Biochemist: The starting design is a 93-residue minibinder against a SlyA-domain transcriptional regulator from Ruminococcus.

Starting design: SFKELAEQIKKLYYKLIEESGGYENIPKMEIKTFNRIVANLGPLMDPNDEEEKKLMKEVLKLALNLVENYDKETGSDEFDEEAEELKRLIKMV

Target: MRHLGLEVHRLEKLMARQRGYSAAHQDADRQTGMHGYLLRYLYENQERDVFQRDIEKAFSISRSSVTVTLQLMEKNGLIRRESVAQDARLKRIVLTQKARDLHRQIEADILAFESNLARGISEEEQEVFLRVAKKMQENLREDLAKQGISICKGGDCE

This is the structural model for those sequences.
């Protein structure tokens, strides 16, 4: 009998134990003060004004947690807060050059890890894996919805 | 200041528990965020300031409490890697 869930769990535990993978992600999260996707989120949204409330919604975390995260990121030189022309009390969040350089380095490290992970796996096999993983996620979201449990991913609740 | 940030982090810890009604009810993302907040406090510590070292150790212990009690109450091993790293950091401070 195949145990898809158990195999996924085993993969996650192995990735968490791998020094290179875990260290790269922890270092990125440590410097950004939040989940590794915050730096990516800010990087991808540089063309528009981003406020603290946007981050609260995007990551489904409390205002208090975001406030402390941003204070630490600012102290570490990763962000600046800038007044908006329409309302000087509104502060948009802007990445520093240090943060943009860090993002590029993290992205390169992730790509190197993914390349190593995919050794001996064809593109066709990878496409099948991604499709199957997506279906399993859909199945779990449907089950959780039936139980009245709400799930958010990257700023969108489903 | 370092002291102000450490106090804010302690307040955040108790607020997460109070609002959730128990460790097992805290969303995993909040736990991960708290651990990352604590990790970002470390570089700001003056290693020659004994009061800041004491505060850092207190904050690290709260993070350890958070992950250990979450896993205990949920019967999981979700954060055992984080718990080991936190124990190591506590010894180093």

How does the binder sit?

Structural biologist: Its first two helices lay L5, L12 and I37 against the target helix carrying V68 and L72. Binder E30 hydrogen-bonds to target S62 and S65, while binder R36, A39 and N40 meet the target between D29 and H35. Further along, binder D77 and D80 engage target K13. Every structure and every verdict on binding here is a computed prediction, not a measurement.

Biochemist: Call the best design so far the parent. Which binds more strongly, I37L or the parent?

Structural biologist: The parent is predicted to. Isoleucine in helix 2 rests against target V68 and L72. Leucine keeps both and adds target T69, so lost contacts don't explain the drop. Perhaps isoleucine's branching fits this surface better.

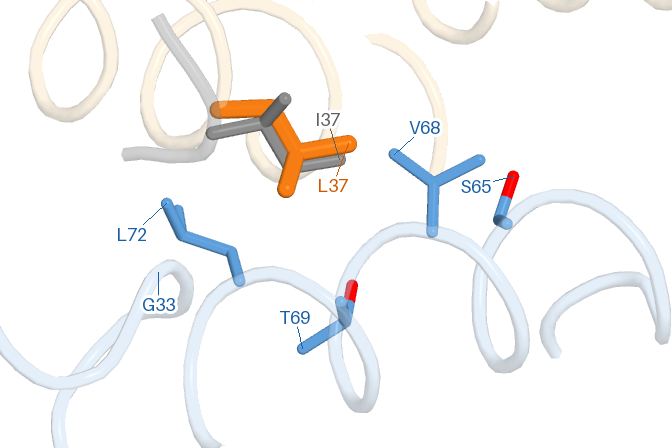
I37L, with the old side chain gray, the new one orange, and target residues including V68, T69 and L72 blue. The close-ups each come from a single predicted structure, whose polar contacts are dashed; a bond that most other predictions lack is treated as absent in the text.

Biochemist: Is the T33V design a stronger or weaker binder than the parent?

Structural biologist: Neither; it is modelled as about on par. Threonine only grazes the target, whereas valine settles against target M34 and I61. Nearby, binder N40 trades contact with target G33 for a hydrogen bond to H35. These shifts bring no clear gain, so T33 stays.

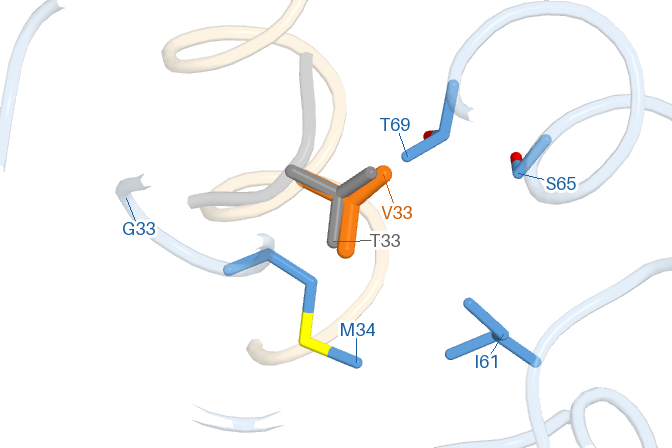
T33V beside target G33, M34, I61, S65 and T69.

Biochemist: What is the expected outcome of E81D?

Structural biologist: Likely comparable to the parent, which stays. The edit shortens an acidic side chain in helix 4, and both versions only skim target R17.

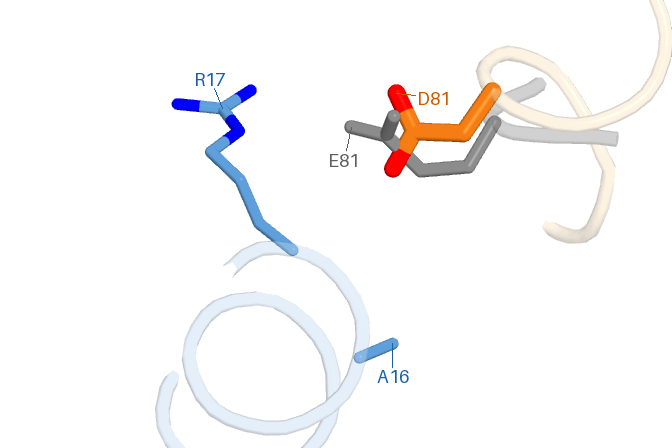
E81D near target A16 and R17.

Biochemist: Rank R36N against the parent.

Structural biologist: The new design is predicted to bind more strongly and becomes the parent. Arginine forms a salt bridge with target D29 and lies along G33, M34 and H35. Asparagine gives up the bridge but stays against G33 and M34. Binder T33 now meets target M34, and binder N40 leaves target G33 to touch H35 and make a backbone hydrogen bond to N76. A smaller residue may let helix 2 seat better.

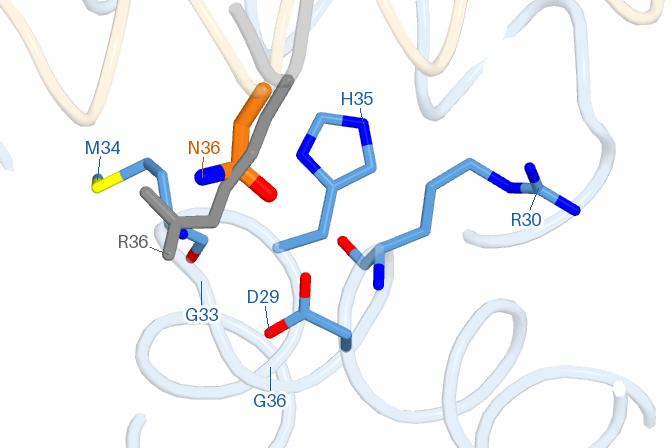
R36N among target D29, G33, M34 and H35.

Biochemist: Does K15E make a stronger or weaker binder?

Structural biologist: Neither, by prediction, so it is not kept. Lysine in helix 1 leans on target S64 and hydrogen-bonds to it; glutamate retains just the bond. A serine hydroxyl can donate or accept, which may be why either charge serves.

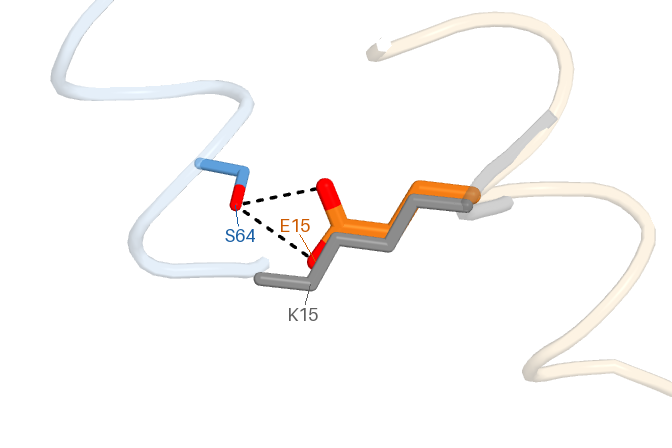
K15E next to target S64.

Biochemist: What should we expect from E30L?

Structural biologist: Predicted binding is greatly impaired. Glutamate lies against target I61 and hydrogen-bonds to the S62 backbone and to the S62 and S65 side chains. The leucine design has no reliable placement, so its contacts can't be read. A hydrocarbon side chain cannot make those bonds, which plausibly accounts for the loss.

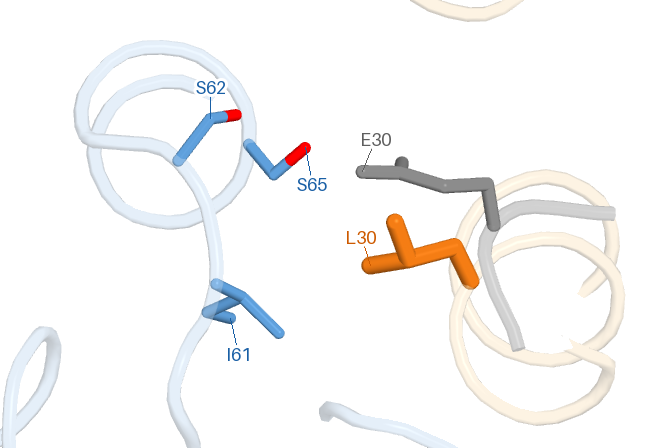
E30L with target I61, S62 and S65.

Biochemist: Between I37Y and the parent, which binds more strongly?

Structural biologist: The parent, by a wide computed margin. With tyrosine, the binder's position on the target becomes uncertain. I infer that a bulky ring with a polar tip does not fit where isoleucine meets target V68 and L72.

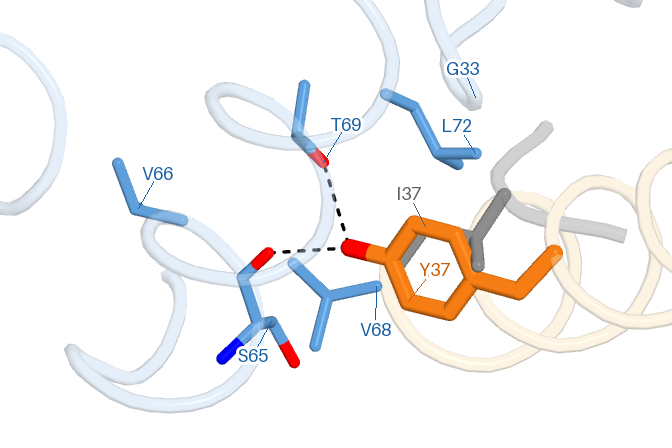
I37Y amid target S65, V68, T69 and L72.

Biochemist: Is N35L stronger or weaker than the parent?

Structural biologist: About level in the predictions, so the parent stands. Although position 35 is in helix 2, neither side chain keeps in touch with the target. Binder I37 picks up target T69, to no evident benefit.

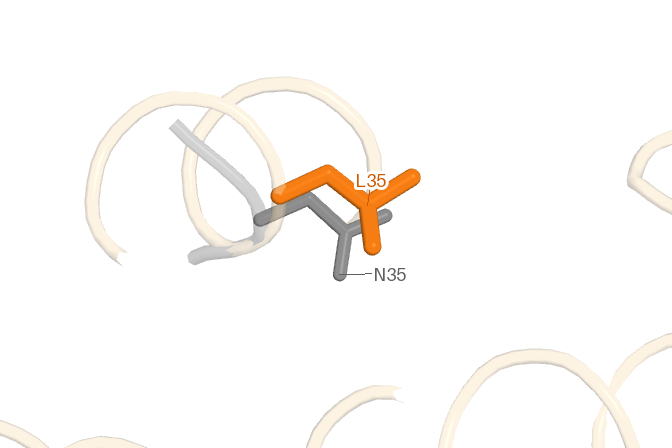
N35L, with no target residue near enough to draw.

Biochemist: What is the expected result of L5V together with L44Q?

Structural biologist: Binding is likely impaired. Position 5 in helix 1 still touches target L72, position 44 in helix 2 still touches target K75, and binder I37 gains target T69. The contacts offer no clear cause. Both edits reduce hydrophobic surface, but their effects can't be separated.

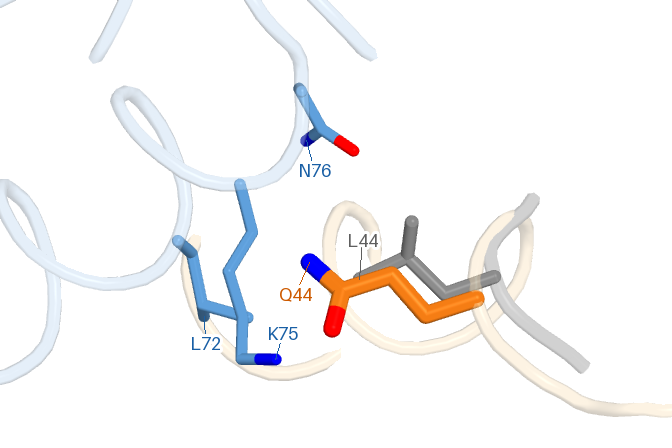
L44Q beside target L72, K75 and N76.

Biochemist: How does E85N rank against the parent?

Structural biologist: It appears stronger in the modelling and is carried forward. Glutamate in helix 4 only brushes target G20 and Q26. Asparagine sits against G20, and binder R88 gains a hydrogen bond to that glycine's backbone. A shorter, neutral side chain may approach the exposed backbone more easily.

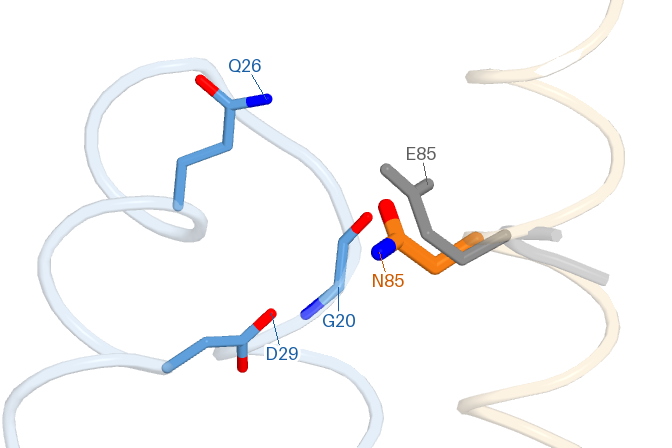
E85N near target G20, Q26 and D29.

Biochemist: Is a design with I37D and L44Q stronger or weaker?

Structural biologist: Far weaker, by prediction, with no dependable bound arrangement. In the parent, I37 covers target V68 and L72, and L44 meets target K75 and N76. Burying a charge against hydrophobic residues is usually costly, so I suspect the aspartate, but neither edit appears alone.

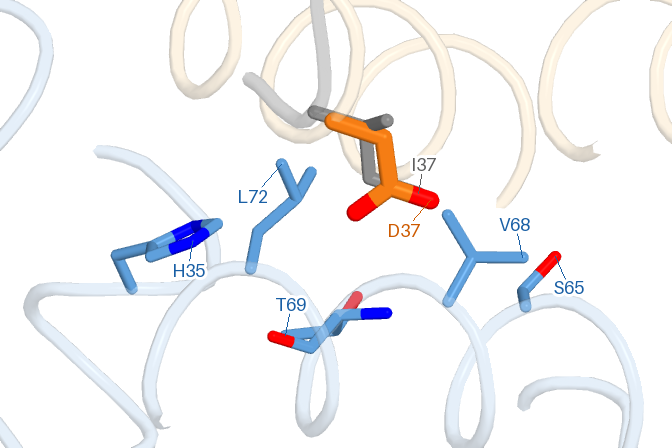
I37D laid onto the earlier design's pose, with target V68, T69 and L72.

Biochemist: Give me the expected outcome of E30D.

Structural biologist: Likely impaired relative to the parent. Aspartate keeps the charge and the bond to the target's S62 backbone, but loses the S62 and S65 side-chain bonds and the contact with I61. Together with E30L, this suggests that the site needs glutamate's reach as well as its carboxylate.

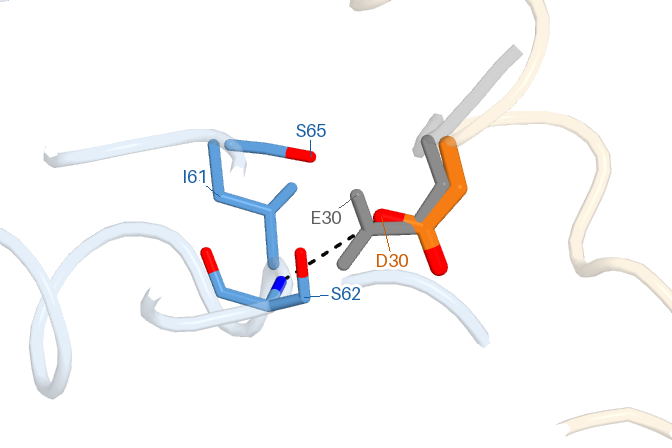
E30D facing target I61, S62 and S65.

Biochemist: Rank N35L plus N36S against the parent.

Structural biologist: The pair is predicted to bind more strongly, and both edits pass into the parent. Serine keeps asparagine's contact with target M34 and its hydrogen bonds to the H35 backbone and side chain. It sheds the packing against target G33 and H35 and the bond to the D29 backbone. Position 35 still has no lasting target contact, and N35L alone made little difference in an earlier parent. That points to the small serine fitting more easily, though a joint effect is possible.

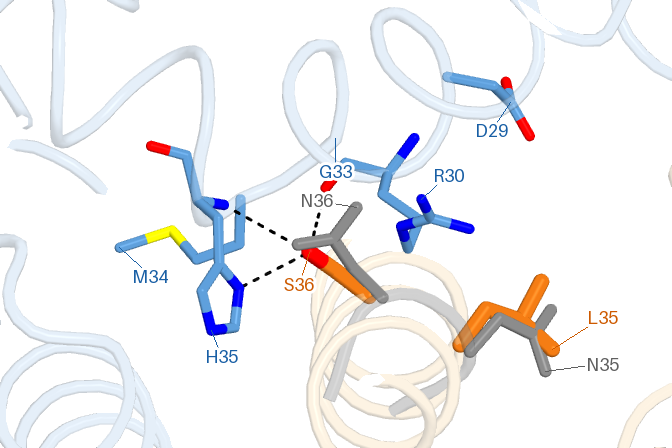
N36S and N35L with target D29, G33, M34 and H35.

Biochemist: Does D80Q bind more strongly or more weakly than this parent?

Structural biologist: More weakly, as computed. Aspartate in helix 4 forms a salt bridge with target K13, which neutral glutamine hardly touches. The backbone of binder E78 also loses its hydrogen bond to that lysine, so the charge pair may hold K13 in place for the adjoining loop.

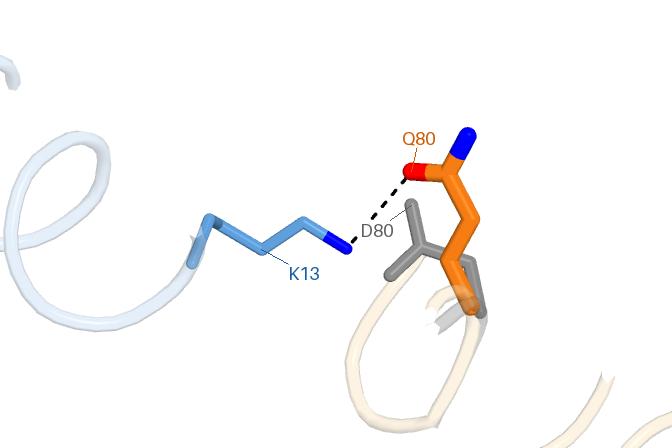
D80Q opposite target K13.

Biochemist: What is expected of L12R combined with E30K?

Structural biologist: A large predicted loss of binding, and no trustworthy placement. Binder L12 normally rests on target S64, S65 and V68, and arginine brings length and charge there. Lysine at 30 cannot accept the hydrogen bonds that glutamate takes from target S62 and S65. Either edit, or both, could be responsible.

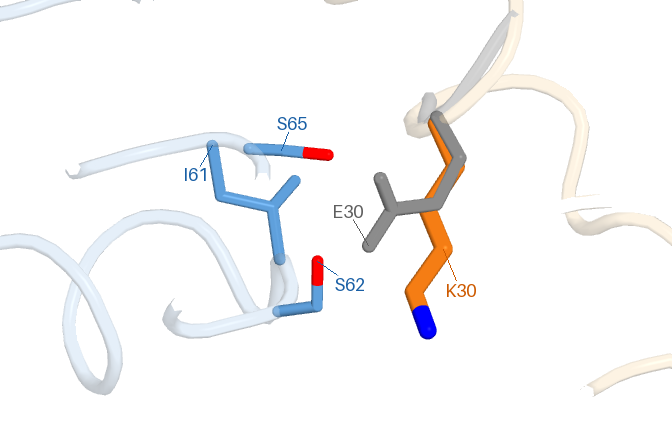
E30K laid onto the earlier design's pose, with target I61, S62 and S65.

Biochemist: Which ranks higher, K15Q with L41W or the parent?

Structural biologist: Neither; their predicted binding looks equivalent, and the parent stays. Glutamine keeps the hydrogen bond to target S64 without lysine's packing, and tryptophan in helix 2 touches target L72 as leucine does. Binder S36 gains a hydrogen bond to target D29, and binder N40 to target Q26 and D29, while binder L44 loses target N76. Extra hydrogen bonds need not mean a better interface.

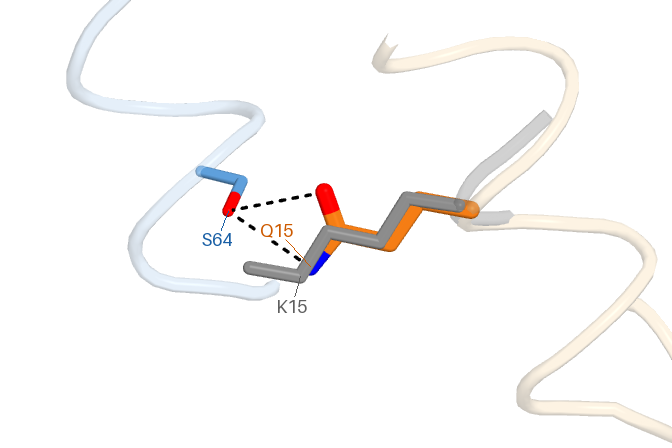
K15Q beside target S64.

Biochemist: On the current parent, is K15E stronger or weaker?

Structural biologist: Again predicted to be about on par, and again not kept. The hydrogen bond to target S64 survives while the packing goes, suggesting that lysine's packing adds little.

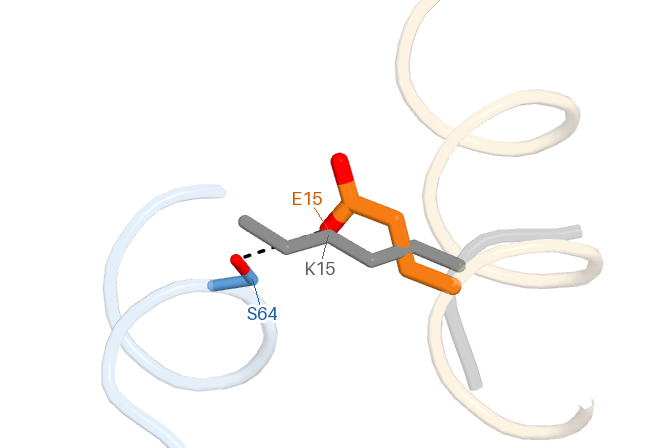
K15E with target S64.

Biochemist: Which design comes out best overall?

Structural biologist: The one carrying N35L, R36S and E85N, with position 36 passing through asparagine on the way. It is predicted to bind far more strongly than the start, and its interface is modelled with confidence.

Its sequence: SFKELAEQIKKLYYKLIEESGGYENIPKMEIKTFLSIVANLGPLMDPNDEEEKKLMKEVLKLALNLVENYDKETGSDEFDEEAENLKRLIKMV

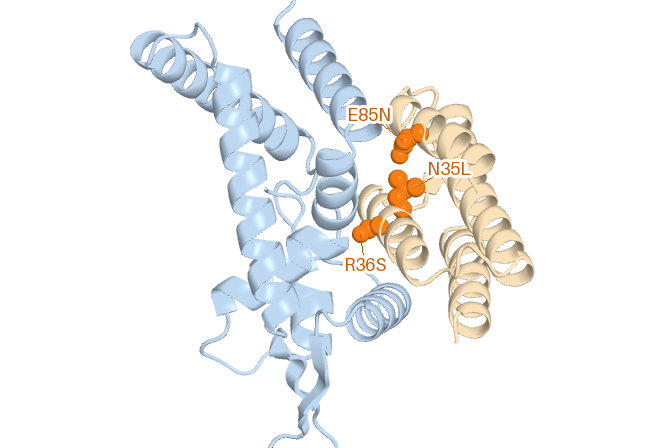
The whole final complex, with the target pale blue, the binder pale orange, and side chains that differ from the start as orange spheres.

Biochemist: So what does this target want from a binder?

Structural biologist: The predictions favor a hydrophobic face over target V68 and L72, supplied by binder L5, L12, I37 and L41, with L44 alongside at target K75 and N76. Isoleucine is the preferred shape at 37. Next to that face, they favor glutamate at 30, long enough to bond with target S62 and S65, and aspartate at 80 to pair with target K13.

They also favor a small polar side chain at binder 36, against target M34 and H35, and a short neutral one at 85, against target G20. In the best design, binder N40 adds hydrogen bonds to target R30, Q31 and N76, and binder E81 pairs with target R17. Binder positions 15, 33, 35 and 81 tolerate the substitutions tried.

Biochemist: And what should it avoid?

Structural biologist: The predictions go against tyrosine or even leucine at 37, a shorter or hydrophobic residue at 30, and losing the charge at 80. They also disfavor L5V with L44Q, I37D with L44Q, and L12R with E30K, though those warnings apply to the pairs. They favor keeping the hydrophobic face and the acids at 30 and 80 intact, with compact polar residues at 36 and 85.